Antibody variants against a bacterial SMI1/KNR4 family protein

The surface we are considering belongs to a bacterial SMI1/KNR4 family protein. It is a patch of helices with an adjoining loop, and the binder modelled over it was an antibody Fv. Everything I say about structures and binding was computed, and none of it was measured.

Here is the target: MTGDQLTLPAPLREAHDGGFDYDGGDGIDFEPYDAFLTLAETAEWWQAWSGNPSMDGVDFRIFGQDGTGGLAACWLVRPGEPIERQPVVFLGSEGEMSVVARDLAAYLWLLADGFGPMEATMWPQHEHRPRPDARRTTIAERYAPQARQTAPEVIEAARAEFPDFEPFIESLCH

And here is the starting Fv: VH: QVQLVQSGAEVKKPGASVKVSCKASGYTFTDYLIHWVRQAPGQGLEWMGYIYPGNGRTKYNEKFRGKATMTSDTSASTAYMELSSLRSDDTAVYYCARNEGFELEFPYWGQGTTVTVSS VL: DIVMTQSPSTLSASVGDRVTITCKASQDIEEHLAWYQQKPGKAPKLLISDATNLESGVPSRFSGSGSGTEFTLTISSLQPDDFATYFCQQQFDTVYTFGQGTKLEIK

This is the structural model for those sequences.
């Protein structure tokens, strides 16, 4: 794997820049990485999380974590499509999981509305309110003006498009 | 290969309307914006607005709001731009253009459609 | 709207010359600037994205530089094919604007 294969798309790096404040649960609990995890790191994480020594994780590109060690990744589920068009998923440390955005365009709008991967996974059961971020809104408008939507709309569309995600992940666990 | 093929030149009288077409091929039409750009004779380029064929959303440069109407027909992979109440200063070449994912530039352009408004 | 101002409006040069075209933005646009080449009767052709990134298939004699409010397109050694009009475009604001153009003519 070359270093270019680990490089994050520019819109993702820009939206993550400056980090996030948890703000006592009113903000975002997310620590973005500077690059995707390597294949070896991804395989090790998947094997530990799933309990399945056969997991190589090649269909996932991990780009960050929440405070408990849950991971966010691009799920390479659309054959032949570039990374920017792949859905974003979250796999929580306690088994919570979700497709949080149908693609990176939608993910930019999720962040712009004050939801990170963990907050999106826990919605609507967790009481987390949309909280617009002016800088991230400007970034989302620049890169994905056609995809403007609220965080609930992002989450609902992603879950509707990928209803088999959770059963699929569970099928990989031992 | 991405291609944008526009309709032919038009000559119109003041007060008429014109509808320029832009047929797309070589990619999934509903996944990308189609932009419209004007170039009056001997002048520079002016961005007029875009349509997203995936959901029909549009954004107009305020200068052209009420003058231009952008639509699309997903079954024909074709975008349209209609100009109403034509005046002589609407004489220009009109281009359609496509962006590239998160690339905010226009790497793909139609050949242009000349619209001439004369009495 | 963000106003893009190019200079010079017209530039006369000879094959082999090094030329520089400048584009100034009315506000800080970071690196969100593109350069286009347009020949008579043809659609614009994208040369450079994000101020400095050369598009595939564009000769290496073209280069871009700058950030913030001032940007430069440089052609290191003019070829006959390079005589054209050049436009900058900002993509910082969602209302895209172009510079007025610089016509590069053979001397």
């Amino acid at each position: 794997m070359t270093g270019d294969q680990l490089t994050l798309p520019a819109p993702l790096r820009e939206a993550h820049d400056g980090g996030f404040d948890y703000d006592g649960g009113d903000g975002i609990d997310f620590e973005p990485y500077d690059a995707f995890l390597t294949l070896a790191e991804t395989a090790e994480w998947w094997q530990a999380w799933s309990g399945n020594p056969s997991m190589d994780g090649v269909d996932f590109r991990i780009f960050g974590q929440d405070g408990t060690g849950g991971l966010a990744a691009c799920w390479l589920v659309r054959p032949g499509e570039p990374i920017e068009r792949q859905p974003v998923v979250f796999l929580g440390s306690e088994g919570e999981m979700s497709v949080v955005a149908r693609d990176l365009a939608a993910y930019l709008w999720l962040l712009a509305d004050g939801f990170g991967p963990m907050e999106a996974t826990m919605w609507p059961q967790h009481e987390h309110r949309p909280r617009p971020d002016a800088r991230r809104t400007t970034i989302a408008e620049r890169y994905a003006p056609q995809a403007r939507q609220t965080a609930p709309e992002v989450i609902e569309a992603a879950r509707a498009e990928f209803p088999d995600f959770e059963p699929f992940i569970e099928s990989l666990c031992h | 290969q991405v291609q944008l093929v526009q309709s032919g030149a038009e000559v119109k009288k003041p007060g008429a309307s014109v509808k320029v077409s832009c047929k797309a091929s070589g990619y999934t039409f509903t996944d990308y914006l189609i932009h419209w750009v004007r170039q009056a004779p001997g002048q520079g380029l002016e961005w007029m607005g875009y349509i997203y064929p995936g959901n029909g959303r549009t954004k107009y440069n305020e200068k052209f709001r009420g003058k231009a109407t952008m639509t699309s027909d997903t079954s024909a992979s074709t975008a349209y731009m209609e100009l109403s109440s034509l005046r002589s200063d609407d004489t220009a070449v009109y281009y359609c253009a496509r962006n590239e994912g998160f690339e905010l530039e226009f790497p793909y352009w139609g050949q242009g459609t000349t619209v001439t408004v004369s009495s | 709207d963000i106003v893009m101002t190019q200079s010079p409006s017209t530039l006369s040069a000879s094959v082999g010359d090094r030329v520089t075209i400048t584009c100034k933005a009315s506000q800080d646009i970071e690196e969100h600037l593109a350069w286009y080449q347009q020949k008579p009767g043809k659609a614009p052709k994208l040369l450079i994205s994000d101020a400095t990134n050369l598009e595939s298939g564009v000769p290496s004699r073209f280069s871009g530089s700058g950030s913030g409010t001032e940007f430069t397109l440089t052609i290191s050694s003019l070829q006959p094919d390079d005589f054209a009009t050049y436009f900058c475009q900002q993509q910082f604001d969602t209302v895209y604007t172009f510079g007025q153009g610089t016509k590069l003519e053979i001397k």

Numbering runs sequentially along each chain. I label antibody residues VH or VL, so unlabelled residues belong to the target. Each variant was built on, and compared with, the best design so far, which I call the baseline.

We begin with VH P107H, in CDR-H3. The starting Fv could not be placed reliably on the target, so the proline had no contacts to describe. Predicted binding was stronger with histidine, and this variant became the baseline. The histidine made no consistent contact with the target, so contacts do not explain the gain. Removing proline may have let the loop take a more suitable shape.

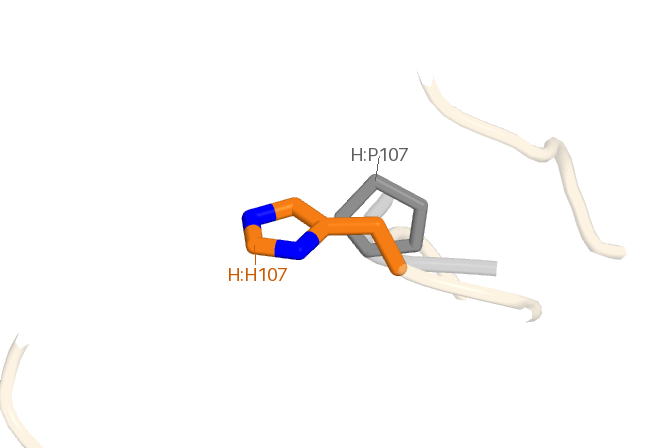
VH P107H has no target residue near enough to draw; close-ups show the old side chain in gray, the new in orange and target residues in blue. Only one of the repeated predictions is pictured each time, with dashes for its possible hydrogen bonds; the text follows the consensus of the predictions, so the two can differ.

VL T94K, in CDR-L3, replaced a threonine that rested against E141. The modelled interaction got much weaker, and threonine stayed. The Fv no longer had a dependable placement. Lysine beside glutamate sounds attractive, but the site may have lacked room for a long side chain.

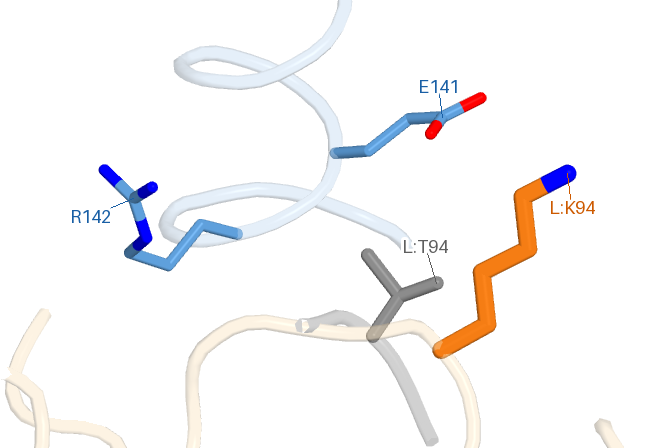
VL T94K is shown with target E141 and R142.

VH F102R changed a CDR-H3 phenylalanine nestled among the target's P11, E84, L104, A105 and Y143. By the model, this variant was far less likely to bind, and it was dropped. No convincing complex emerged, probably because a largely nonpolar pocket accommodated a charge poorly, even with E84 nearby.

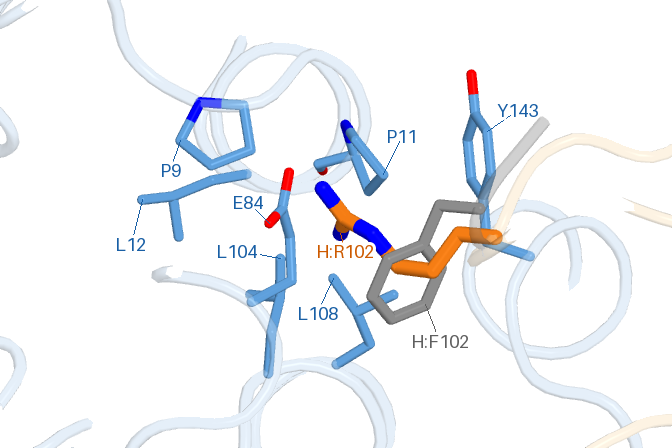
VH F102R is overlaid on the baseline's pose, among target residues including P11, E84, L104 and Y143.

In the same loop, VH L104F replaced a leucine lying against R142 and Y143. Predicted binding was much weaker, so leucine remained. The Fv's position became uncertain. Both side chains are hydrophobic, which suggests the trouble was the ring's bulk or shape.

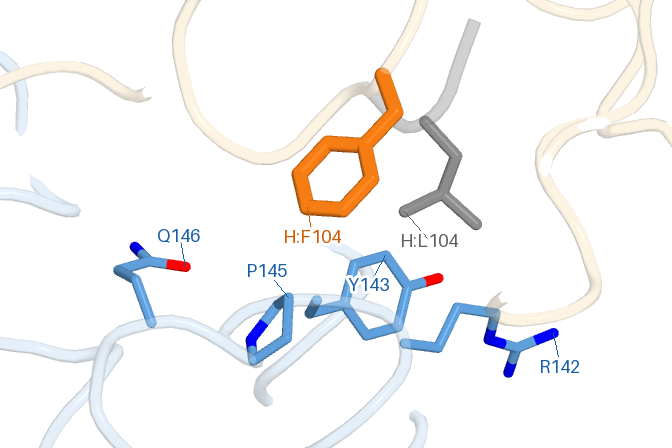
VH L104F appears beside target R142, Y143, P145 and Q146.

VL H32K, in CDR-L1, exchanged a histidine that leaned on R142. The modelled interaction got stronger, and the replacement joined VH P107H in the baseline. Lysine kept the R142 contact and added a salt bridge to E14. Its reach and positive charge likely account for the gain.

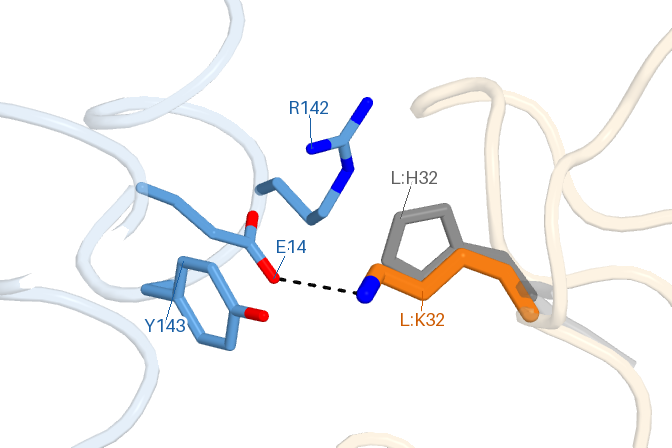
VL H32K is shown with target E14, R142 and Y143.

VL T94Y put an aromatic ring in place of the threonine touching E141. The model rated this variant far less likely to bind, and it was set aside. It had no reliable binding arrangement. Tyrosine retains a hydroxyl, but plausibly on too large a frame.

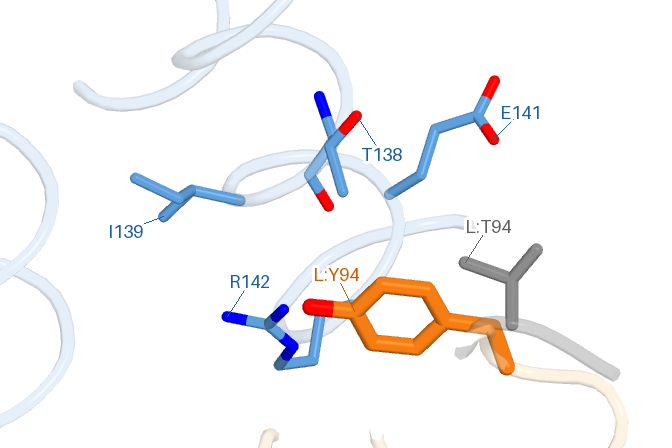
VL T94Y is overlaid on the baseline's pose, near target T138, I139, E141 and R142.

VL F92Q altered a CDR-L3 residue whose backbone hydrogen-bonded to R142. With glutamine, predicted binding was weaker, and phenylalanine was retained. The hydrogen bond survived, so the contacts leave the loss unexplained. Perhaps the ring helped support the loop.

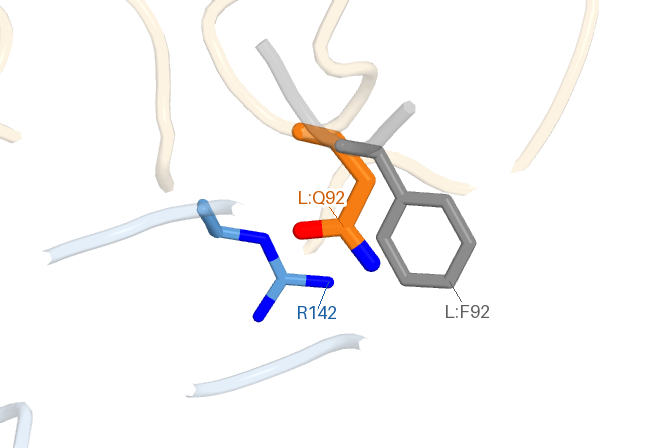
VL F92Q appears next to target R142.

VL K32D reversed the charge of the lysine that paired with E14 and lay against R142. The modelled interaction got far weaker, so lysine was kept. The Fv could not be positioned with confidence. A short, negative side chain would be expected to lose the salt bridge and repel E14, fitting the order of lysine, then histidine, then aspartate.

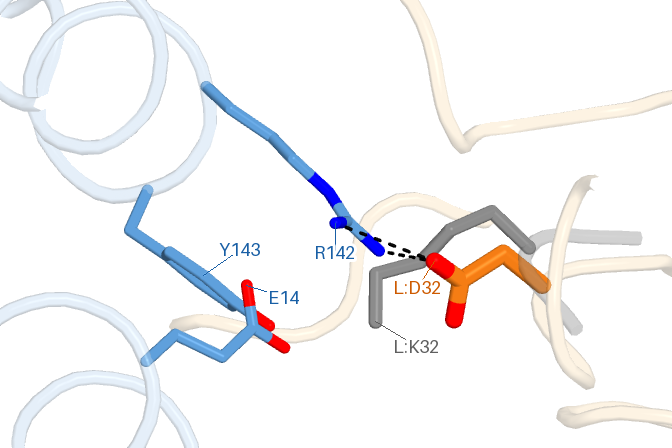
VL K32D is shown with target E14, R142 and Y143.

Over in CDR-H2, VH Y52E replaced a tyrosine pressed against Q146. Predicted binding was much weaker, and the baseline stood. No trustworthy complex was obtained. Presumably a charged glutamate could not stand in for the ring's broad surface.

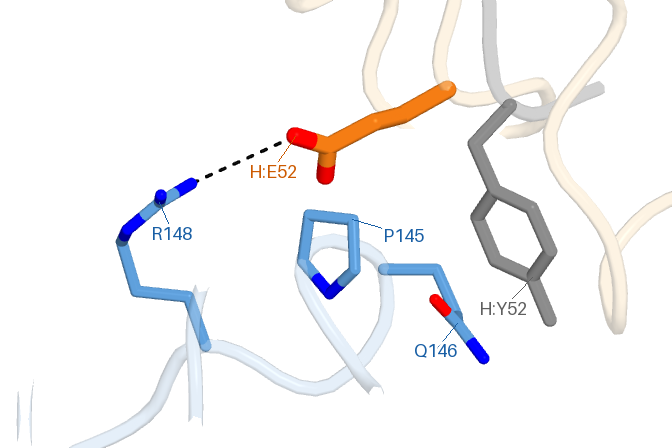
VH Y52E appears beside target P145, Q146 and R148.

VL F92D returned to the phenylalanine with the backbone hydrogen bond to R142. This variant was far less likely to bind, by the model, and was discarded. Unlike the glutamine variant, it had no well-defined placement. Both results suggest that the ring mattered, and negative charge may have added to the cost.

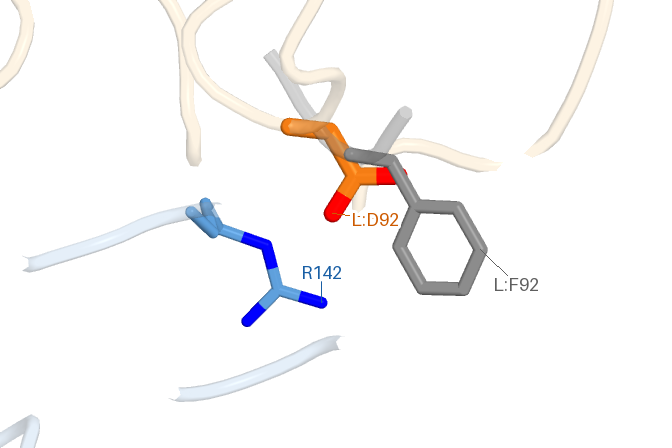
VL F92D is shown next to target R142.

VL T94W placed tryptophan where threonine met E141. The modelled interaction got much weaker, leaving threonine in place. The Fv's orientation was unresolved. Lysine, tyrosine and tryptophan differ chemically but are all larger than threonine, so crowding is the simplest reading.

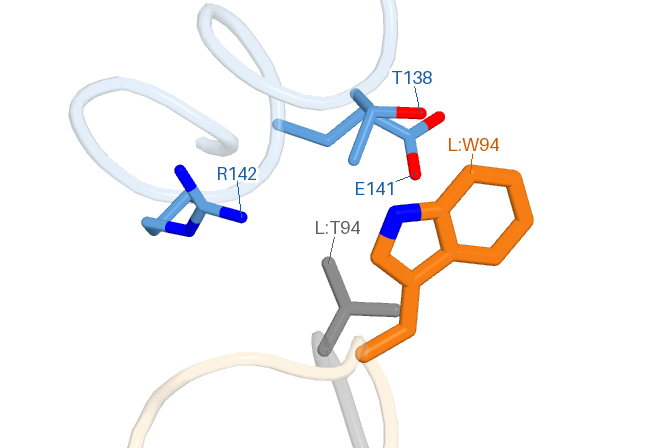
VL T94W is overlaid on the baseline's pose, near target T138, E141 and R142.

VH R57L, in CDR-H2, replaced an arginine that hydrogen-bonded to the backbone of R148. By the model, the variant was more likely to bind, and it became the baseline. Leucine gave up that bond and settled against Q146. Nonpolar packing may have been worth more than a flexible polar contact, and removing a positive charge near R148 may also have helped.

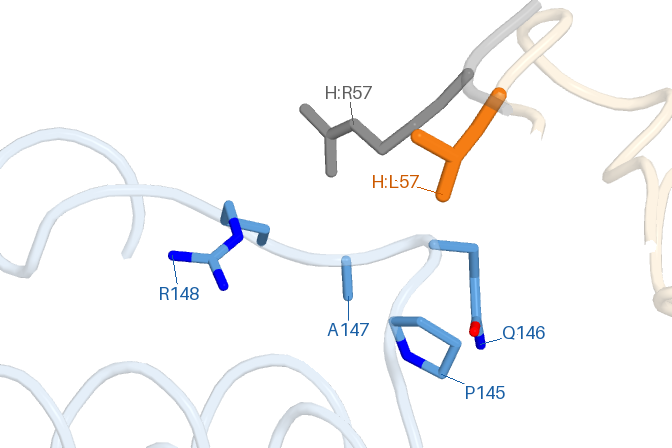
VH R57L is shown with target P145, Q146, A147 and R148.

VH L104M substituted methionine for the leucine against R142 and Y143. Predicted binding was weaker, and leucine stayed. Methionine touched P145 instead, while VL K32 lost its packing against R142 and VL F92 picked some up. Taken with the phenylalanine variant, this suggests that leucine's compact, branched shape suited the site.

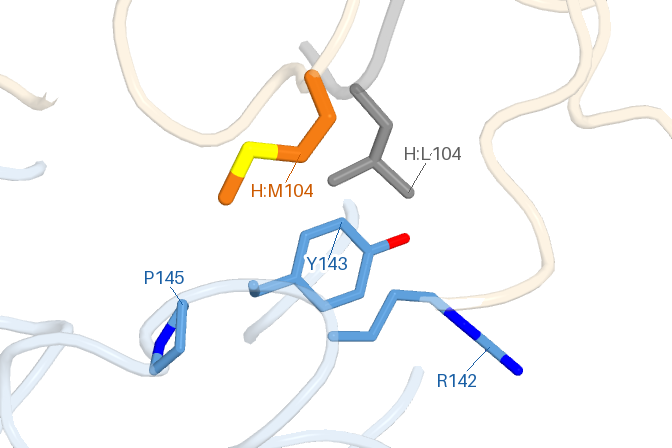
VH L104M appears beside target R142, Y143 and P145.

VH F102L put leucine in place of the ring surrounded by the target's P11, E84, L104, A105 and Y143. Predicted binding was about the same, so the baseline kept phenylalanine. Leucine reached all those neighbours except Y143, and VL K32 no longer lay against R142. Given the arginine result, hydrophobic character seemed to matter more here than aromaticity.

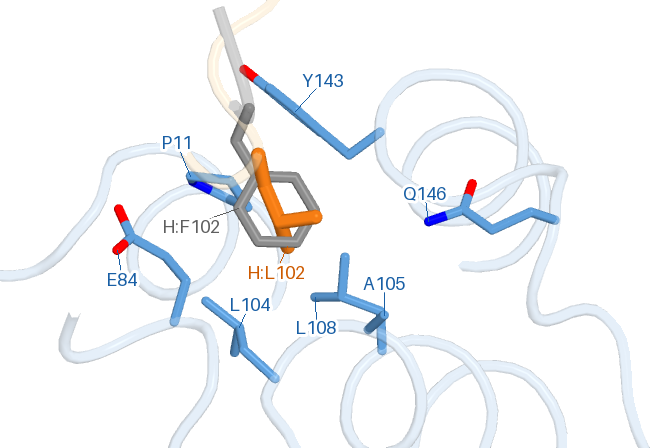
VH F102L is shown among target residues including P11, E84, L104, A105 and Y143.

VH Y50I changed a CDR-H2 tyrosine that sat against P145. The modelled interaction got far weaker, and the replacement was dropped. Isoleucine only grazed P145, the Fv shifted, and VL T94 lost its contact with E141. Aromatic rings pack well against proline, and this pairing may have helped orient the whole Fv.

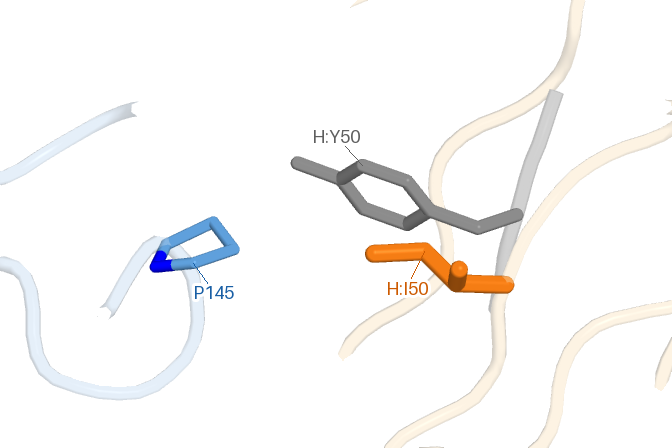
VH Y50I appears next to target P145.

VH L33M, in CDR-H1, replaced a leucine that just brushed P145. The modelled interaction was essentially unchanged, and leucine was retained. Methionine made fuller contact with P145 and reached Q146, without evident benefit. Perhaps the cost of ordering a flexible side chain offset the added packing.

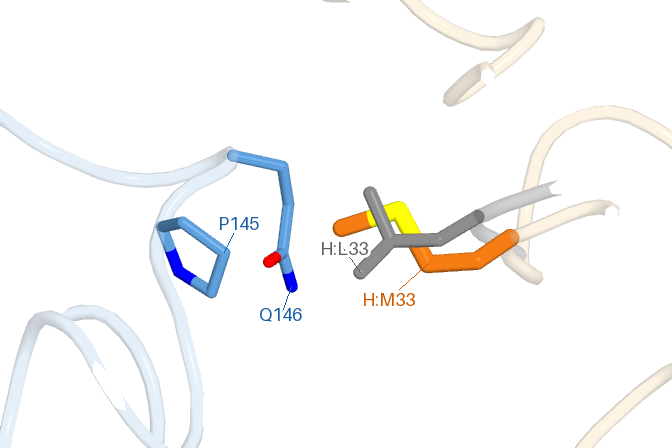
VH L33M is shown with target P145 and Q146.

The best design overall therefore carried VH P107H, VL H32K and VH R57L. Its predicted binding was much stronger than the starting Fv's, although the interface was modelled with only moderate confidence.

Here is its sequence: VH: QVQLVQSGAEVKKPGASVKVSCKASGYTFTDYLIHWVRQAPGQGLEWMGYIYPGNGLTKYNEKFRGKATMTSDTSASTAYMELSSLRSDDTAVYYCARNEGFELEFHYWGQGTTVTVSS VL: DIVMTQSPSTLSASVGDRVTITCKASQDIEEKLAWYQQKPGKAPKLLISDATNLESGVPSRFSGSGSGTEFTLTISSLQPDDFATYFCQQQFDTVYTFGQGTKLEIK

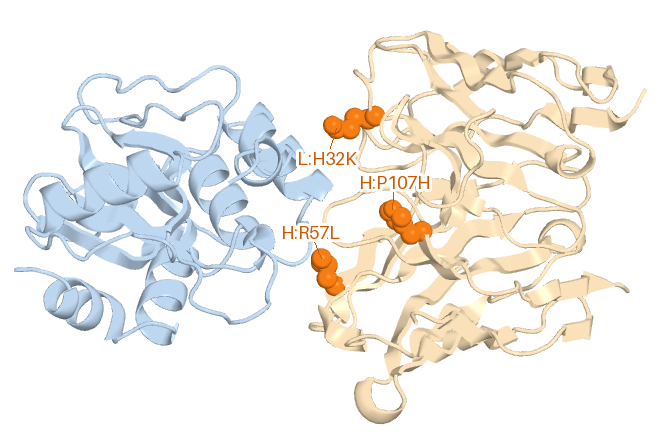
The whole final complex is shown with the target in pale blue, the Fv in pale orange and side chains that differ from the start as orange spheres.

So what did this target want from a binder? On the helices, the predictions favored phenylalanine or leucine at VH 102 for the nonpolar pocket, and leucine at VH 104 against R142 and Y143. They also favored a small residue like threonine at VL 94, phenylalanine at VL 92, and lysine at VL 32, which paired with E14 and, in the final model, hydrogen-bonded to Y143. On the target's loop, they preferred tyrosines at VH 50 and VH 52 and leucine at VH 57, covering P145 and Q146. Away from the contacts, histidine outranked proline at VH 107.

The final model also showed a salt bridge from VH D31 to R85, a hydrogen bond from VH N55 to the backbone of Q146, and VL E31 close to the similarly charged E14, though no variant tested these positions. What the predictions argued against was charge in place of the interface's aromatic rings, an acid at VL 32, bulk at VL 94, and a change of shape at VH 50 or VH 104, even to another hydrophobic side chain.